User: The target is the UPF0102 protein SAMN02745178_01131 from Clostridia.

Target sequence: MTDVGRTGEAVAAKYYQQRGWLLLNHNYRTRLGELDLILYKENTLVFAEVKTRTGAMLDRPAAAVDARKQNRLILAAQQYLQHSPYRDAAIRFDVVEVTPAARGWQVHCIPGAFEC

Starting minibinder: EEERITVTQKFTYEYGGEEVTLMVVEGDKTPDIFIFFDDSNKKLVRKIAKLLKKFGKYKVSYNDDNGGVLEITFKDKKDAERAVKAIKKFFKKQ

The two are predicted to dock like this:
Amino acid sequence: MTDVGRTGEAVAAKYYQQRGWLLLNHNYRTRLGELDLILYKENTLVFAEVKTRTGAMLDRPAAAVDARKQNRLILAAQQYLQHSPYRDAAIRFDVVEVTPAARGWQVHCIPGAFEC
Amino acid sequence: EEERITVTQKFTYEYGGEEVTLMVVEGDKTPDIFIFFDDSNKKLVRKIAKLLKKFGKYKVSYNDDNGGVLEITFKDKKDAERAVKAIKKFFKKQ
């Protein structure tokens, strides 16, 4: 919900859009968890977790999504799939790191960062 | 691979008690306009889409259940710039 977080999500969405992905949902919230971006291309659904890193956090390697967070994302994805016309698609969870650059933002996508 | 993407314009408006954020985002290709809503607002989406018909080809992406994003992609940067002006004028009248 922060201004930096919304910027990071827009940047990540543009990254996928340039590669032909259709943005299906943004900030899909359930009682079980929240999905930042939901994208679709060629029978594949991607649930992308966007991590925007600035300042002192730039000194660190990308943090993995811990097991508790992975479980919440998986549960939220399952709820999304119950009502999705794309529920038969291949499923992938990505982590997308968004960091400042001299001009704009750098995007580093980790496709399939974790599995169910 | 790393990729550079720029937010070239960003504006925040209040519409019907809701915060609406407009961003112009550019990468390797033509610019996209993103409009973020805290909640689904089909009426606003339709008004913006109608407004944009005259600025060239665009693609609208929207969800209905929770949270909302309107993604508008233009072939031409000049059309995107004209569209941004029109959207800003629309929100200022509200």

Expert: All structures and effects on binding here are a model's predictions, not measurements.

User: Binder residues Glu1, Arg4, Glu26 and Lys29 only graze the target. Would Glu1Leu/Arg4Tyr/Glu26Trp/Lys29His make the binder better?

Expert: Probably not; it looks far worse. No reliable binding mode emerges, which those faint original contacts don't explain.

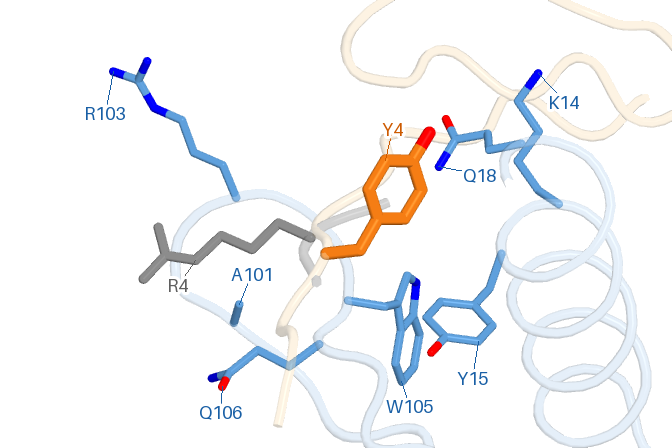
Arg4Tyr overlaid on the earlier pose near target Trp105 and Gln106, with the old side chain gray, the new orange and target residues blue. Throughout, dashed lines are the polar contacts of just the one model drawn; the text goes by what most predictions agree on, which may be fewer bonds.

User: Binder Asp32 forms a salt bridge with target Lys14. Does Asp32Thr lose or gain affinity?

Expert: It gains predicted affinity and becomes the parent sequence. Thr32 rests against Lys14 and hydrogen-bonds to it, suggesting that a neutral polar partner suits this lysine.

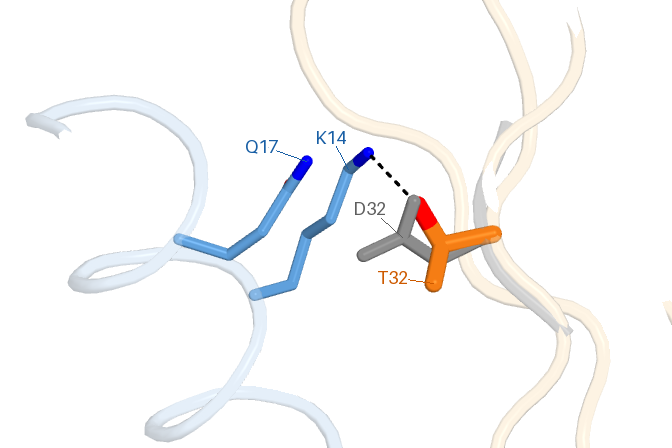
Asp32Thr beside target Lys14 and Gln17.

User: Binder Phe36 covers target Arg6, Ala10 and His26, while Tyr62 brushes target Asn25. Does Phe36Gly/Tyr62Gln improve affinity?

Expert: No, predicted affinity drops. Both new residues hardly reach the target. Losing the ring probably leaves a gap, though neither mutation is tested alone.

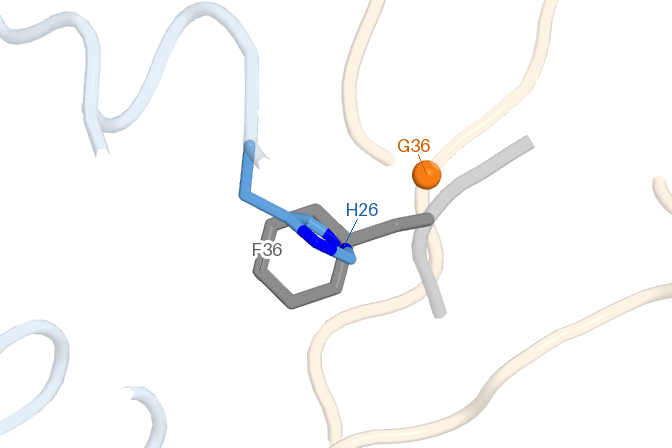
Phe36Gly near target His26, with the old binder overlaid on the new pose.

User: Binder Arg4 touches target Ala101, Asn66 touches target Arg29, and Thr21 and Met23 meet the target helix around Arg6. Is Arg4Leu/Thr21Tyr/Met23Phe/Asn66Ala stronger or weaker?

Expert: Stronger, by prediction, so all four carry forward. Leu4 meets target Gln106, and Ala66 target Tyr28. On the binder's third strand, Tyr21 lies against target Arg6, and Phe23 against Arg6, Thr7 and Ala10. The rings may cover that helix more fully, but the credit cannot be divided.

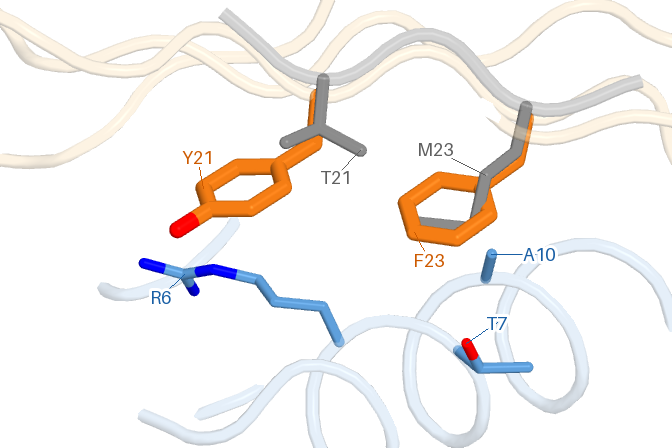
Met23Phe and Thr21Tyr with target Arg6, Thr7 and Ala10.

User: Binder Leu4, Val25, Phe36 and Asn63 have contacts with target Gln106, Lys14, His26 and Tyr28, respectively. Would Leu4Tyr/Val25Tyr/Phe36Asn/Asn63His make it better?

Expert: Probably not; it looks much worse, with no dependable placement. Trading the hydrophobic Phe36 for a small amide may contribute.

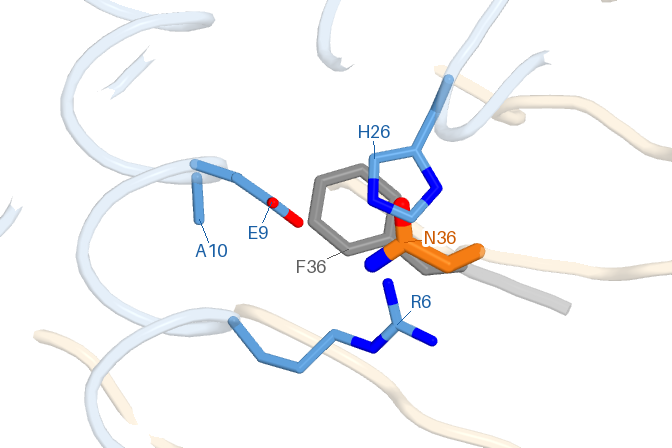
Phe36Asn overlaid on the earlier pose near target Ala10 and His26.

User: Besides those Leu4 and Phe36 contacts, binder Glu26 skims target Lys14, and Lys29's backbone bonds to target Gln18. Does Leu4Phe/Glu26Asp/Lys29Arg/Phe36Gln lose or gain affinity?

Expert: It is expected to lose affinity. Phe4 reaches target Ala101 and Gln106, but Arg29 disengages and Gln36 makes only glancing contact. The missing ring at position 36 is again a suspect.

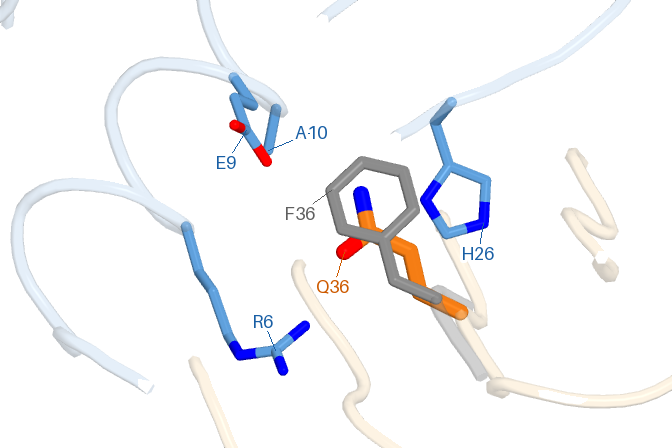
Phe36Gln with target Arg6, Glu9, Ala10 and His26.

User: Binder Glu3 bonds to target Gln18 and Arg19, and Val25 touches target Lys14. Does Glu3Lys/Val25Phe improve affinity?

Expert: Yes, modelled affinity improves, making this the parent sequence. Lys3 gives up those bonds but keeps its contact with target Tyr15 and backbone pairing with Val107. Phe25 spreads across target Ala10, Val11 and Lys14. That added burial plausibly outweighs the lost salt bridge, although this step isolates neither mutation.

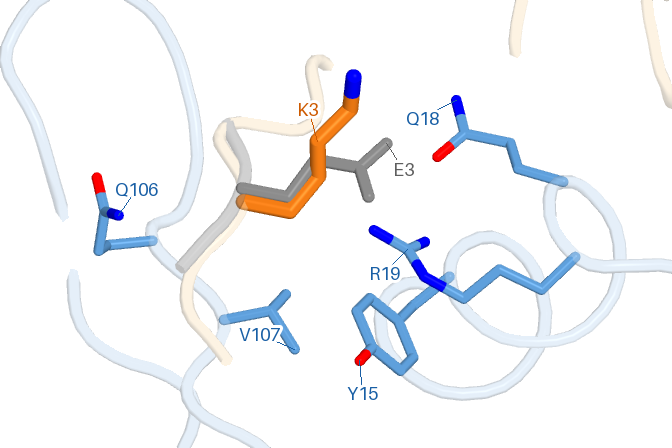
Glu3Lys with target Tyr15, Gln18, Arg19 and Val107.

User: Binder Glu2 hydrogen-bonds to target Gln106, and Ser61 to target Leu24's backbone. Is Glu2Asp/Ser61Gly stronger or weaker?

Expert: Neither; predicted binding is comparable, so the parent sequence stays. Gly61 loses contact, while Asp2 bonds to target His108, perhaps an even trade for Gln106.

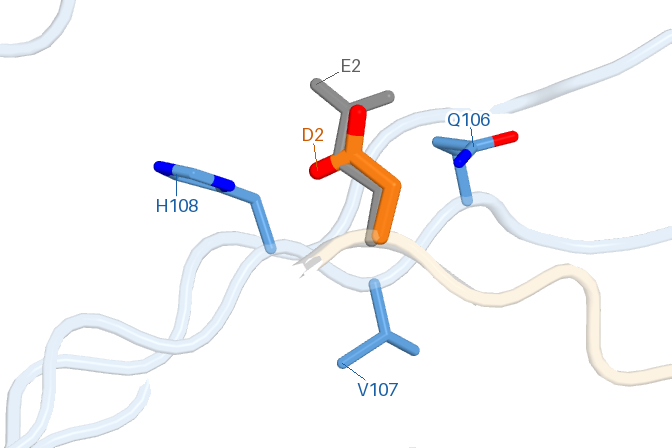
Glu2Asp with target Gln106, Val107 and His108.

User: Would Ser61Gly alone, removing the hydroxyl beside target Leu24, make the binder better?

Expert: Probably not; it looks unchanged. Binder Glu71 picks up a bond to target Leu23's backbone, and the serine seems dispensable.

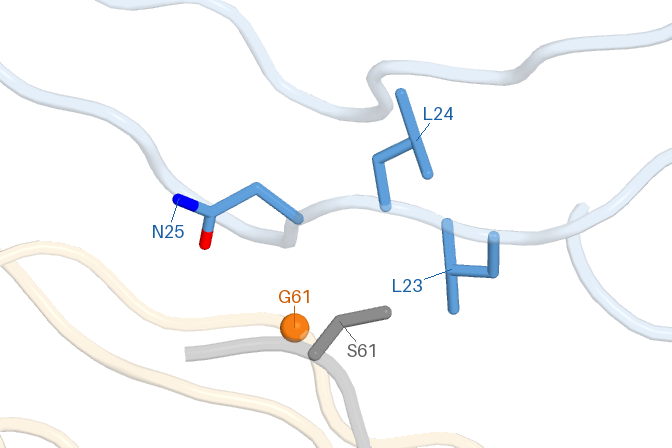
Ser61Gly with target Leu23, Leu24 and Asn25.

User: Binder Glu1, Lys3 and Ile5 pair with the target strand at Cys109, Val107 and Trp105, and Asn63 touches target Tyr28. Does Glu1Asn/Lys3Asn/Ile5Val/Asn63Gly lose or gain affinity?

Expert: Neither is predicted. Asn1 and Gly63 let go, but Asn3 bonds to target Arg19, and Val5 still nestles among target Val11, Lys14 and Tyr15. Both keep their backbone pairing, which may be enough.

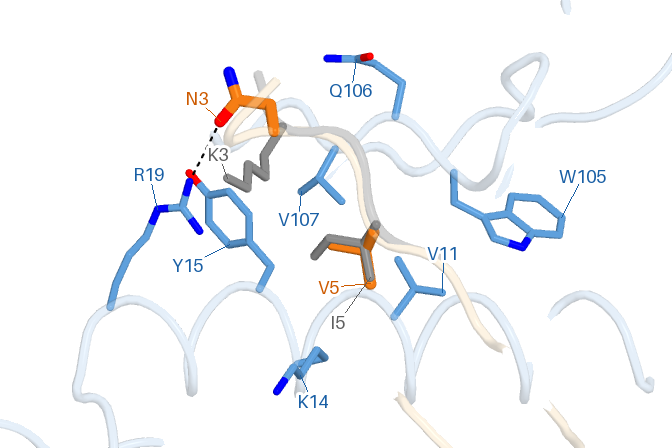
Ile5Val and Lys3Asn with target Val11, Tyr15, Arg19 and Val107.

User: Binder Glu1 forms a salt bridge with target Arg19, and Ile5 sits among target Val11, Lys14, Tyr15 and Val107. Does Glu1Lys/Ile5Arg improve affinity?

Expert: No, predicted affinity drops sharply, and no convincing complex forms. Arginine likely fits that largely hydrophobic site poorly, and Lys1 may repel target Arg19.

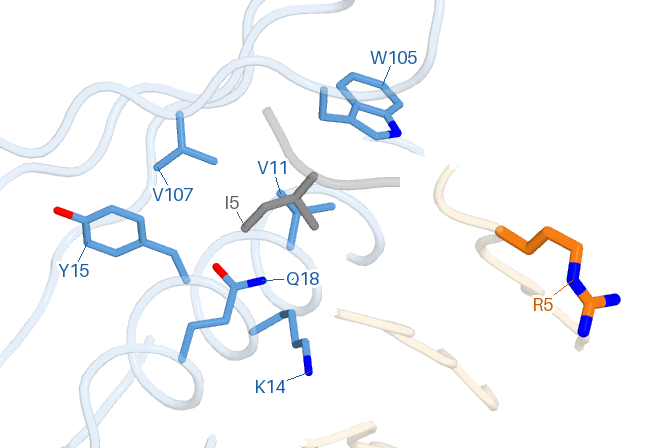
Ile5Arg overlaid on the earlier pose near target Val11, Lys14 and Tyr15.

User: Binder Glu1 and Lys3 both meet target Tyr15, while Lys59 and Ser61 touch target Leu22 and Leu24. Is Glu1Asp/Lys3Asn/Lys59Gln/Ser61Asn stronger or weaker?

Expert: Neither; computed binding is similar. Asp1, Asn3 and Asn61 bond to target Gln106, Arg19 and the Leu23 backbone, respectively, and Gln59 stays on Leu22. These positions appear to accept other polar partnerships.

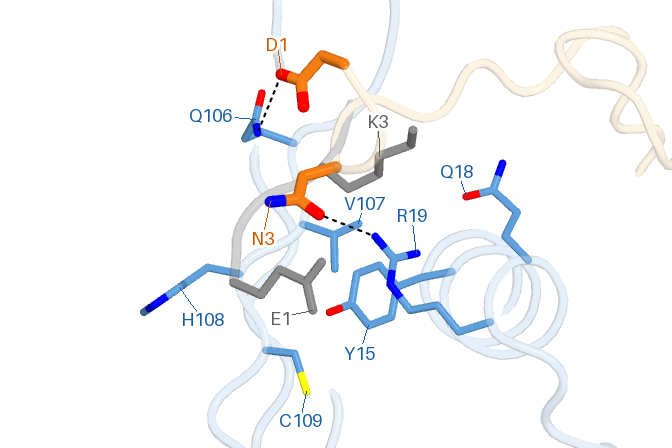
Lys3Asn and Glu1Asp with target Tyr15, Arg19 and Gln106.

User: Gly27, in a binder loop, has no lasting target contact. Would Gly27Asp make the binder better?

Expert: Probably not; it looks the same, presumably because Asp27 also stays clear of the target.

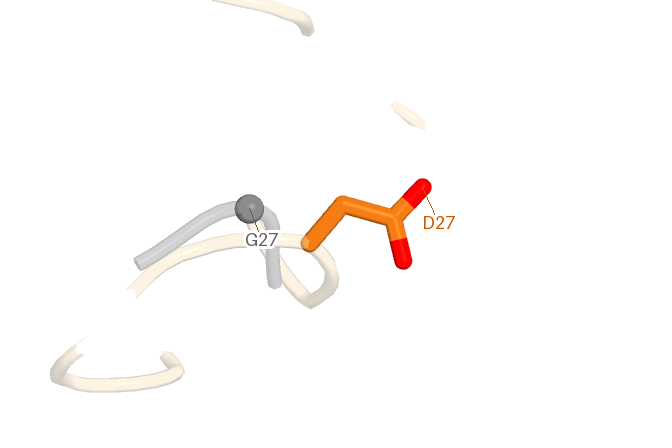
Gly27Asp, with no target residue close enough to draw.

User: Ile87, in the binder's second helix, is off the interface. Does Ile87Val lose or gain affinity?

Expert: Neither, in the model. Val87 makes no contact either, and the binder seemingly tolerates the trim.

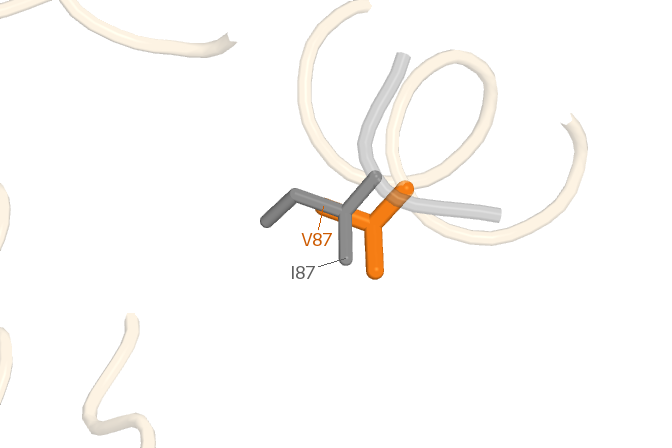
Ile87Val, with no target residue nearby.

User: Returning to binder Ser61 and its bond to target Leu24, does Ser61Thr improve affinity?

Expert: No, predicted affinity drops. Thr61 keeps the same hydrogen bond and packing, so the contacts don't explain the loss.

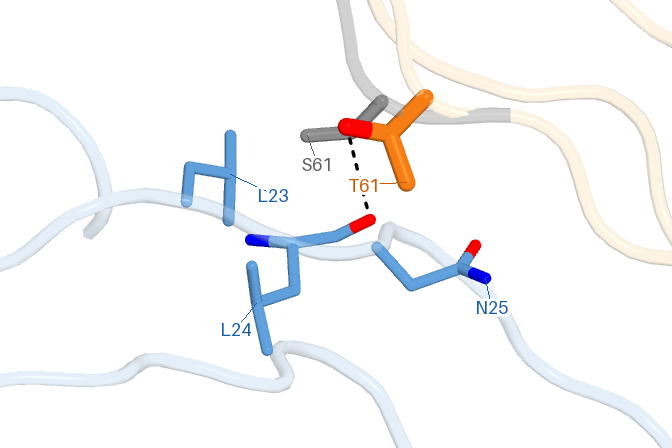
Ser61Thr with target Leu23, Leu24 and Asn25.

User: Binder Lys3 leans on target Tyr15, and Asn63 on target Tyr28. Is Lys3Glu/Asn63Arg stronger or weaker?

Expert: Weaker, by prediction. Glu3 regains its bonds to target Gln18 and Arg19, and Arg63 shifts to target Tyr80 and His83. Either mutation could be responsible; extra polar contacts need not help.

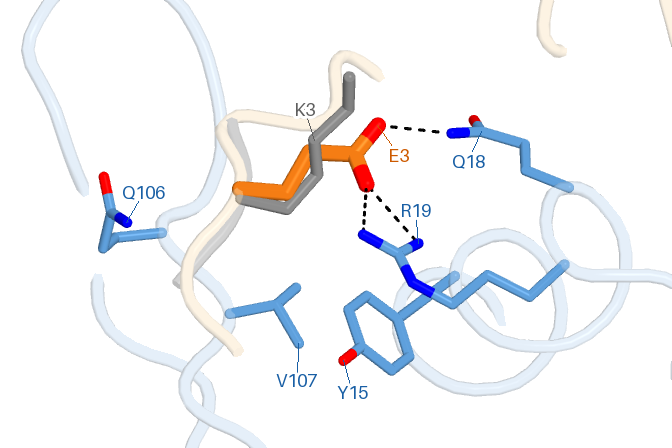
Lys3Glu with target Tyr15, Gln18 and Arg19.

User: Binder Phe34 spans target Ala13, Lys14, Gln17 and Leu23. Binder Glu2 and Asn63 touch target His108 and Tyr28, and Glu71 grazes target Gln17. Would Glu2Phe/Phe34Met/Asn63Leu/Glu71Asp make it better?

Expert: Probably not; it looks far worse. Phe2 stays in contact and Asp71 bonds to target Gln17, but Leu63 detaches and Met34 keeps only target Lys14. Binder Asp28 and Thr30 lose their bonds too. The Phe34 ring may be needed to bridge the target's helix and strand.

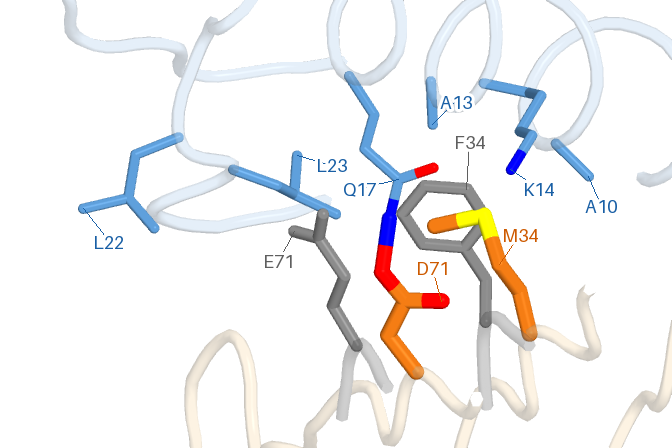
Phe34Met and Glu71Asp with target Ala13, Lys14, Gln17 and Leu23.

User: Binder Glu1 and Lys10 form salt bridges with target Arg19 and Asp3, while Phe23 and Phe25 flank target Ala10. Does Glu1Tyr/Lys10Arg/Phe23Tyr/Phe25Tyr lose or gain affinity?

Expert: It loses a great deal of predicted affinity, leaving no trustworthy pose. Burying hydroxyls against the helix may be costly, as may losing Glu1's charge.

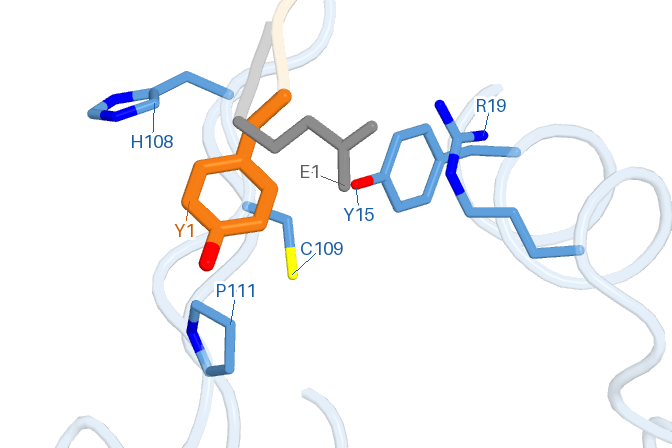
Glu1Tyr with target Tyr15, Arg19 and Cys109.

User: Which design is best overall?

Expert: The one carrying Glu3Lys/Arg4Leu/Thr21Tyr/Met23Phe/Val25Phe/Asp32Thr/Asn66Ala. It is predicted to be far better than the start, with a confidently modelled interface.

Its sequence: EEKLITVTQKFTYEYGGEEVYLFVFEGDKTPTIFIFFDDSNKKLVRKIAKLLKKFGKYKVSYNDDAGGVLEITFKDKKDAERAVKAIKKFFKKQ

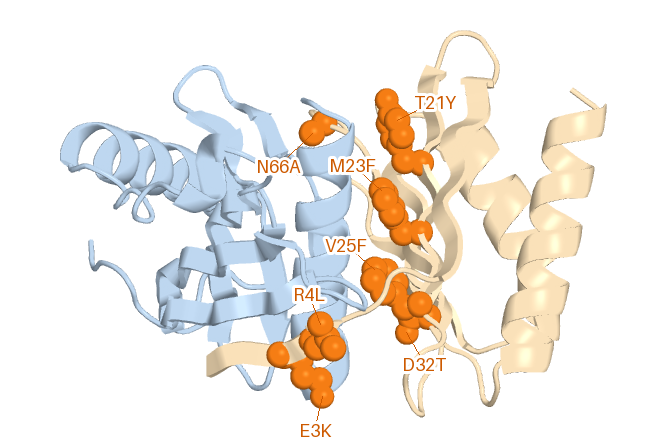
The final complex, with the target pale blue, the binder pale orange and side chains that differ from the start as orange spheres.

User: What does this target want from a binder?

Expert: The predictions favor an aromatic sheet face against the target helix from Arg6 to Gln17: tyrosine at binder position 21 and phenylalanine at 23, 25, 34 and 36. They also favor a first strand paired with target Trp105 and Val107, an aliphatic side chain at binder position 5, and threonine at 32 beside target Lys14. Only that threonine's benefit is isolated; the rest is inferred from combined mutations.

Binder positions 1, 3 and 59 accept some polar alternatives, and 61 accepts glycine or asparagine but fares worse with threonine. The predictions argue against removing the rings at 34 or 36, placing positive charges at 1 and 5 together and, more tentatively, adding hydroxyls to the rings at 23 and 25.